# Shaping an antibody against a bacterial DUF86 protein

Our target is a bacterial DUF86 domain-containing protein: MDFHDYLESCGETAERESRLLEELAGSGELSFLQRRAARSSLQILIENAIGKSRRILKHYNCPTVPKTGRDAASFLYETGVIDDELYRELSAAIGFRNAMIHDYMDFSEELLEEMVHSGRWRVLVDYLKWVPELTEVQVHRIEGFLL

Our starting binder is an antibody Fv, with heavy and light variable domains: VH: EVQLVESGGGLVQPGGSLRLSCAASGFKFRYHNMNWVRQAPGKGLEWVGEIGFWLIDWTTHYAESVKGRFTISRDDSKNSLYLQMNSLKTEDTAVYYCARVNYEYSGYNPYFVVIDPWGQGTTVTVSS VL: DIVMTQTPLSLSVTPGQPASISCKSSQSVKGMFGKTRLNWVLQKPGQSPQRLIYEASNRDSGVPDRFSGSGSGTDFTLKISRVEAEDVGVYYCMQTRPPYTFGQGTKLEIK

The two are predicted to dock like this:
């Protein structure tokens, strides 16, 4: 898939998942089925944010595209493509996803519901809809840089 | 009703240590980033630092003036925020406030806002 | 660190007259996705600080419409169209791109 088509697909996916999460965020305590749906939507947003981060680096000819989402986010931050606020939010989301997928003992369905109602997932939607416009300096840093 | 109550202030000598507490009630404490902000006598507000609320990876950020000397922590089971202050200097003399970060969402764009309530403050005096 | 510079530092206003406070940042306070990380906070005498304006121009709940914020990039203004006695206090601009920083404050008094 061509990069522009990929970016458009990310935005469409984020928009679709955000409609469900907005409905759930505006409701009270979530039912079992609603929590299952929220889990799926949050996972989709986070996996796509990881994939977008890696795909931006690949598109701009990073010599070695990181295999992990955390390393991909770190490269985007170090090259100046994303700011420290967004890097912080992506890092936190990746941590949340790891806890959710691996059922770490401190993860619970209550914490999933808290993520939905806080609305903190909206930053992932913004990231997935964002169309990168990199400066020449940022592109140069990606093309010639290894961490 | 949302409330933040700071405690633990007092008189301490330069080089000493002090631990401040902030008790939160009336909201889901674990949803929110929390800040410490201080105000020296007769001076303006100065941000001290922030702690995140994320389950696995508690991130902290500090003003340069306190980095390496102050540590922010939280205990979500006690709805409590803490500030450990070490190697205190006379310029650390201030009223210390805890403050809740409230996210204001307009459509799908997040905001970070330093917001009410602020606590009533607790006074730290560093002098010989 | 982004330095926030307020002018004036003190302002004495006849009741019913307008007031205007300027806040300038040493660099842009625009975050990712075009959002402006600029807030105004009021500290009334003997009280803790309270939020007034967020994202440069949005009034917090309960803030009278005589308060308005404007500006973008590095140059911001808080205006009070008709100052009332209850508006007395110190006004701070604050930017929320970490590390967060405040302006020096502007003390508003009634003549």
């Amino acid at each position: 898939m061509d990069f522009h088509d990929y970016l458009e697909s990310c935005g469409e996916t984020a928009e679709r998942e955000s409609r469900l999460l907005e409905e759930l965020a505006g409701s009270g305590e979530l039912s079992f089925l609603q929590r299952r749906a929220a889990r799926s939507s949050l996972q989709i947003l986070i996996e796509n944010a990881i994939g977008k981060s890696r795909r931006i680096l690949k598109h701009y000819n990073c010599p070695t595209v990181p295999k992990t989402g955390r390393d991909a986010a770190s490269f985007l931050y170090e090259t100046g493509v994303i700011d420290d606020e967004l890097y912080r939010e992506l890092s936190a989301a990746i941590g949340f996803r790891n806890a959710m997928i691996h059922d770490y003992m401190d993860f619970s369905e209550e914490l999933l519901e808290e993520m939905v109602h806080s609305g903190r997932w909206r930053v992932l939607v913004d990231y997935l809809k964002w169309v990168p416009e990199l400066t020449e300096v940022q592109v140069h840093r990606i093309e010639g840089f290894l961490l | 009703e949302v409330q933040l109550v700071e405690s633990g202030g007092g008189l301490v000598q330069p080089g000493g240590s002090l631990r401040l507490s902030c008790a939160a009630s009336g909201f889901k404490f674990r949803y929110h980033n929390m800040n410490w902000v201080r105000q020296a006598p007769g001076k303006g507000l100065e941000w001290v630092g922030e702690i995140g609320f994320w389950l696995i990876d508690w991130t902290t950020h500090y003003a340069e003036s306190v980095k390496g000397r102050f540590t922010i922590s939280r205990d979500d089971s006690k709805n409590s925020l803490y500030l450990q202050m070490n190697s205190l200097k006379t310029e650390d003399t201030a009223v210390y406030y805890c403050a809740r970060v409230n996210y204001e969402y307009s459509g799908y764009n997040p905001y970070f806002v330093v917001i009410d309530p602020w606590g009533q403050g607790t006074t730290v005096t560093v002098s010989s | 660190d982004i330095v926030m510079t307020q002018t004036p530092l003190s302002l004495s206003v006849t009741p019913g007259q307008p007031a205007s406070i300027s806040c300038k940042s040493s660099q842009s306070v625009k975050g990712m996705f075009g959002k402006t990380r600029l807030n105004w906070v009021l500290q009334k005498p003997g009280q803790s600080p309270q939020r007034l304006i967020y994202e440069a121009s949005n009034r917090d709940s309960g803030v009278p419409d005589r308060f308005s914020g404007s500006g973008s990039g590095t140059d911001f203004t808080l205006k009070i169209s008709r100052v009332e006695a209850e508006d007395v206090g110190v006004y701070y601009c604050m930017q929320t791109r970490p590390p967060y920083t405040f302006g020096q404050g502007t003390k508003l008094e009634i003549k």

The site is mostly helical. Light M32 and F33 lie against a hydrophobic patch around target L86 and W130. Nearby, light R37 pairs with target E85 and heavy E50 with target R88, while the CDR-H2 loop covers the region around target F96.

Every structure here is a prediction, and every effect on binding is computed from those structures rather than measured. Numbering runs sequentially along each chain, and our running best begins as the starting design.

## 1. Heavy H32Y

With heavy H32Y in place, predicted binding is weaker than for the running best. This CDR-H1 histidine has no consistent contact with the target, and the mutant cannot be placed reliably, so contacts don't explain the loss.

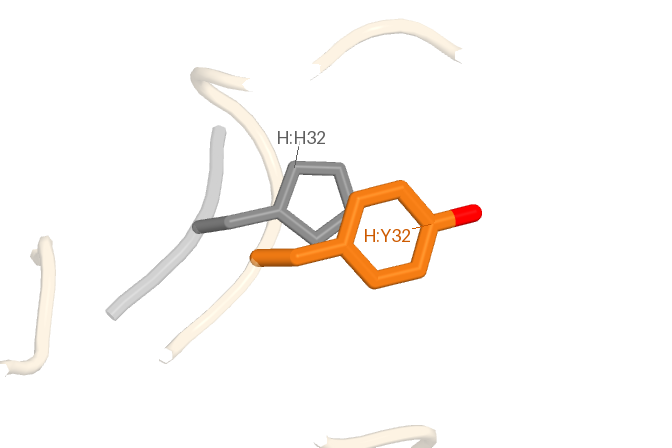
Heavy H32Y, with the old side chain gray and the new one orange; target residues, blue in other close-ups, are too distant to draw. These views use one predicted model apiece and draw its polar contacts as dashes; only those that persist from model to model count as bonds in the text.

## 2. Light M32K

Now light M32K versus the running best: the mutant is predicted to bind far more weakly. In CDR-L1, the methionine nestles among target I82, D83, L86 and W130, with a backbone hydrogen bond to D83. The lysine's placement is uncertain, but a charge plausibly suits this greasy patch poorly.

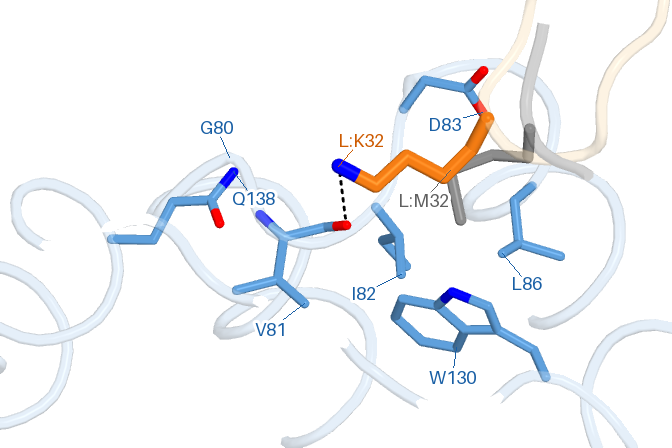
Light M32K beside target I82, D83, L86 and W130.

## 3. Heavy Y31K/N33Q/N109L

Heavy Y31K/N33Q/N109L leaves the modelled hold looser than the running best's. Heavy K31 still meets target E114, and heavy L109 grazes target D126 as the asparagine did. Heavy Q33 gives up a faint contact with target R120, and heavy L55 loses target F107. We can't single out one mutation for blame.

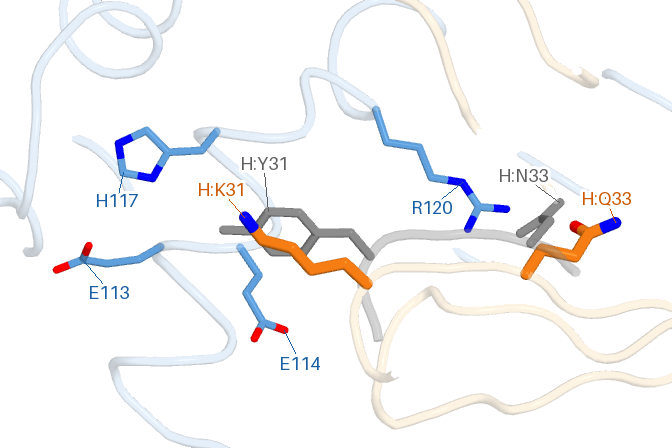
Heavy Y31K/N33Q with target E113, E114, H117 and R120.

## 4. Light F33S

With light F33S, computed binding falls below the running best. The CDR-L1 phenylalanine rests against target L86, D126, Y127 and W130. We have no dependable structure for the mutant, but a small, polar serine presumably cannot replace that broad aromatic surface.

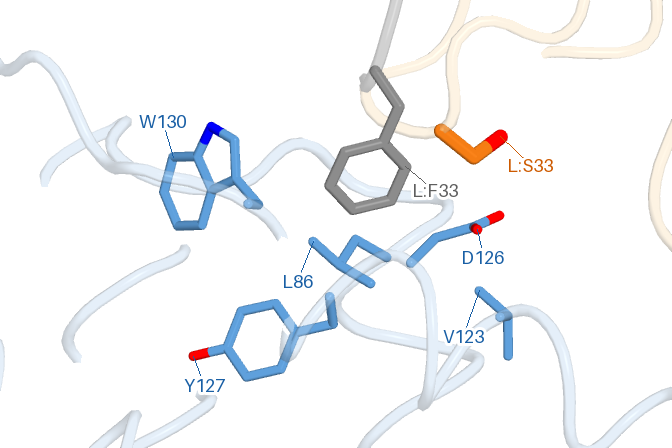
Light F33S among target L86, D126, Y127 and W130.

## 5. Heavy R30S

So, heavy R30S against the running best: we expect weaker binding. The CDR-H1 arginine lies against target L111, whereas serine makes no lasting contact, probably for lack of reach. Heavy L55 also parts from target D106 and F107.

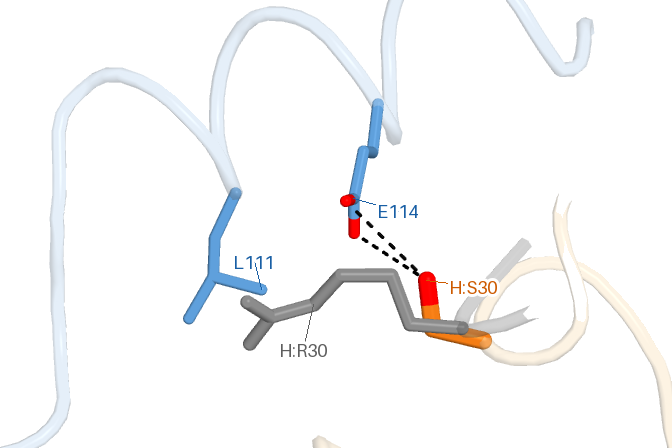
Heavy R30S near target L111 and E114.

## 6. Heavy F112T

Heavy F112T leaves the predicted hold about as it was, so we keep the starting design. Neither side chain at this CDR-H3 position consistently meets the target. Notice that heavy L55 again loses target D106 and F107, which suggests those contacts matter little.

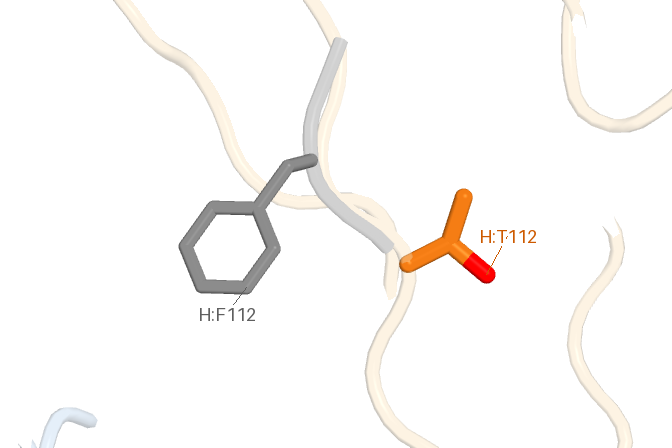
Heavy F112T, with the old binder laid onto the new pose and no target residue near enough to draw.

## 7. Light M32L

With light M32L in place, modelled binding is far weaker than for the running best. Leucine is hydrophobic too, yet we no longer get a trustworthy pose. Perhaps the space between target I82, L86 and W130 needs methionine's flexible, unbranched shape as well as its greasiness.

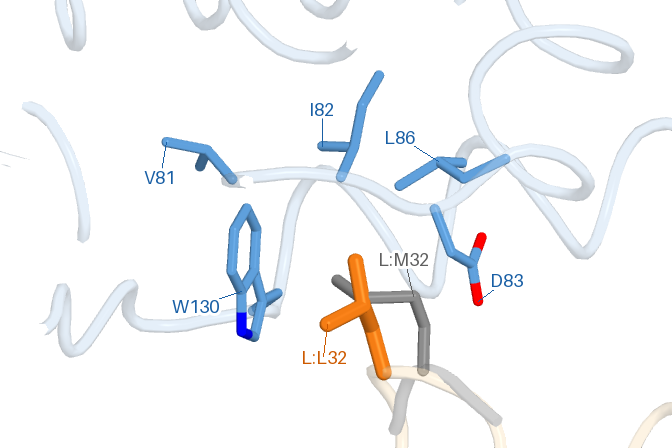
Light M32L beside target I82, D83, L86 and W130.

## 8. Heavy N33F

Next, heavy N33F versus the running best: the mutant is predicted to bind tighter, and we carry it forward. The CDR-H1 asparagine only brushes target R120, while phenylalanine lies against target R88. Aromatic rings often pair well with arginine's flat, charged end.

The pose also shifts, so the benefit may be partly indirect. Heavy K28 gains a salt bridge with target E110, and heavy Y31 a backbone hydrogen bond to target R120. Heavy W54 trades target A92, A93 and F96 for A99.

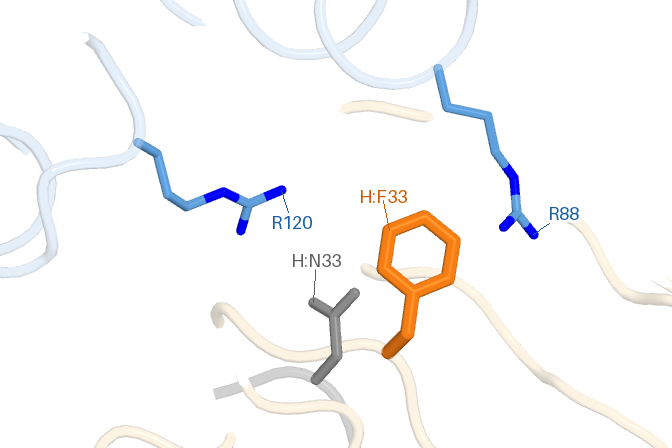
Heavy N33F with target R88 and R120.

## 9. Heavy Y103F/V113Y and light G31N

Heavy Y103F/V113Y with light G31N makes the computed hold far tighter, giving us a new running best. In CDR-H3, heavy F103 loses the tyrosine's hydrogen bond to target R120 but stays against it and adds target E89. Heavy Y113 keeps valine's contact with target E85 and hydrogen-bonds to E89. Light N31 hydrogen-bonds to target E85, where glycine merely skimmed D83.

Neutral donors seem to suit these acids, even though light K35 and R37 lose salt bridges along the way. The credit belongs to the mutations as a set.

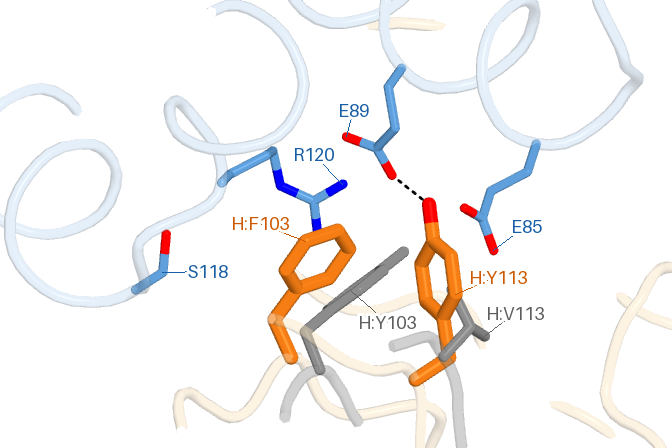
Heavy Y103F/V113Y with target E85, E89, S118 and R120.

## 10. Heavy L55I and light R37K/P98T

With heavy L55I and light R37K/P98T, expected binding is weaker than for the running best. In CDR-H2, heavy I55 keeps target G95 and F96 and picks up A92, which heavy F53 loses. Light K37 preserves the salt bridge to target E85. In CDR-L3, proline's contacts with target D84 and R88 dwindle to threonine's faint touch on D84. None of these is clearly the cause.

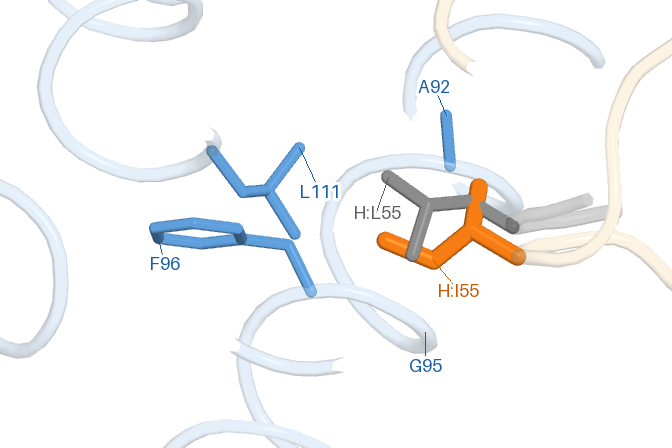
Heavy L55I with target A92, G95, F96 and L111.

## 11. Light R97A

So, light R97A versus the running best: they are predicted to bind about equally, and the arginine stays. It sits in CDR-L3 at the fringe of target D83 and D84, which alanine no longer engages. New interactions, between light R37 and target D84 and between heavy Y111 and target D126, may offset any loss.

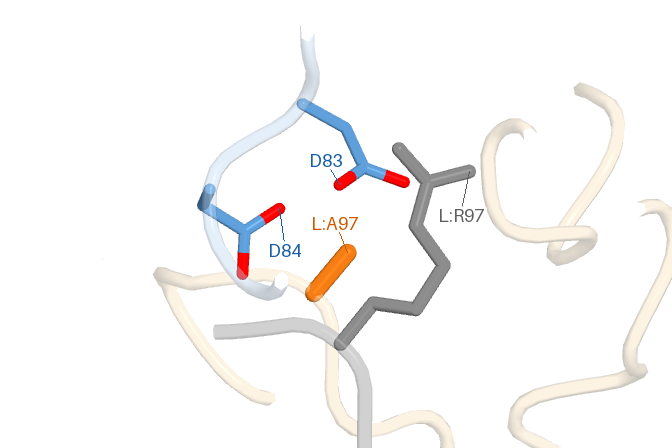
Light R97A near target D83 and D84.

## 12. Heavy V101E

Heavy V101E tightens the modelled hold, and this mutant becomes the running best. The CDR-H3 valine has no regular partner on the target, but the longer glutamate forms a salt bridge with target R88. That charge pairing is the likely benefit. Meanwhile, heavy Y105 settles against target S118 and G119, heavy Y111 hydrogen-bonds to target D126, and heavy W54 loses target D106.

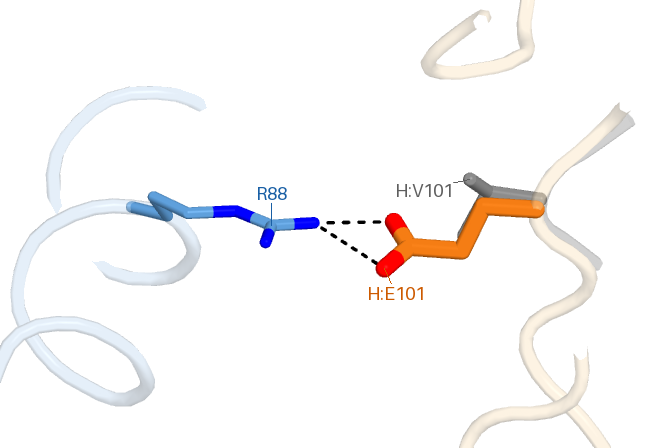
Heavy V101E with target R88.

## 13. Light P98N

With light P98N in place, predicted binding roughly matches the running best, so we keep the proline. Asparagine retains the contact with target D84 and drops the one with R88, which therefore appears dispensable in this design.

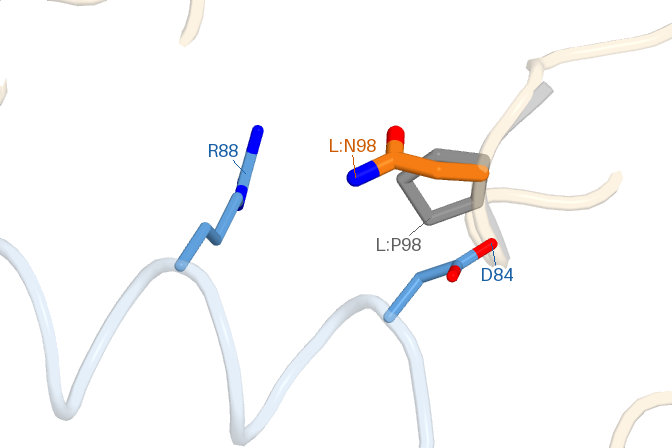
Light P98N with target D84 and R88.

## 14. Heavy Y31N/Y113K and light M32L

Now heavy Y31N/Y113K with light M32L, against the running best: computed binding is far weaker. Heavy N31 swaps tyrosine's packing against target L111 and E114 for a hydrogen bond to E114. Heavy K113 loses target E85 and E89 and brings a positive charge near R88. Light L32 keeps target I82, W130 and the backbone hydrogen bond, but no longer nestles against D83 or L86.

Elsewhere, heavy D57 gains a salt bridge with target R70, but heavy E101 approaches the like-charged target E89, and heavy F103 and Y111 lose contacts. Repulsion and poorer packing may both contribute. Only light M32L has been tried alone, in the starting design, so we can't apportion the loss.

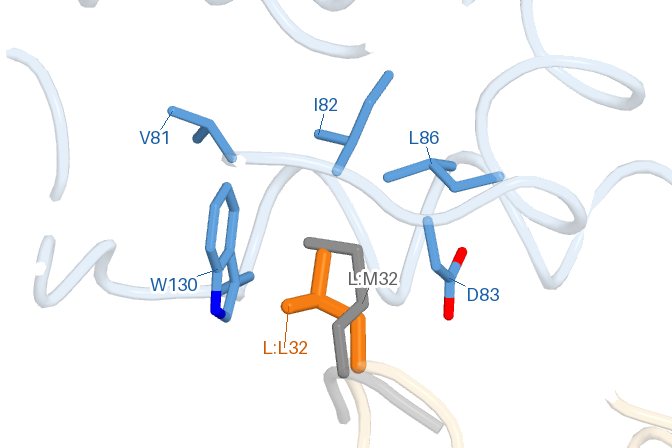
Light M32L with target V81, I82, D83, L86 and W130.

## What this target wants

Our overall best is mutant 12, carrying heavy N33F/V101E/Y103F/V113Y and light G31N. Its interface is modelled with confidence, and it is predicted to bind far more tightly than the start.

Here is its sequence: VH: EVQLVESGGGLVQPGGSLRLSCAASGFKFRYHFMNWVRQAPGKGLEWVGEIGFWLIDWTTHYAESVKGRFTISRDDSKNSLYLQMNSLKTEDTAVYYCARENFEYSGYNPYFYVIDPWGQGTTVTVSS VL: DIVMTQTPLSLSVTPGQPASISCKSSQSVKNMFGKTRLNWVLQKPGQSPQRLIYEASNRDSGVPDRFSGSGSGTDFTLKISRVEAEDVGVYYCMQTRPPYTFGQGTKLEIK

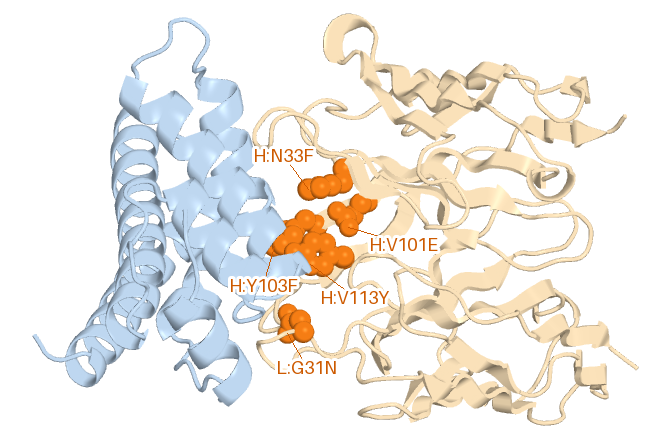
The final complex, with the target pale blue, the binder pale orange and side chains that differ from the start as orange spheres.

At the hydrophobic patch around target L86 and W130, the predictions favor methionine at light 32 and an aromatic ring at light 33. Around target R88, they favor phenylalanine at heavy 33 and glutamate at heavy 101, alongside heavy E50. Near target E85 and E89, they favor the hydrogen-bond donors light N31 and heavy Y113, taken together with heavy F103.

They argue against lysine or even leucine at light 32, against shrinking light F33 or heavy R30 to serine and, more tentatively, against placing a positive charge beside target R88.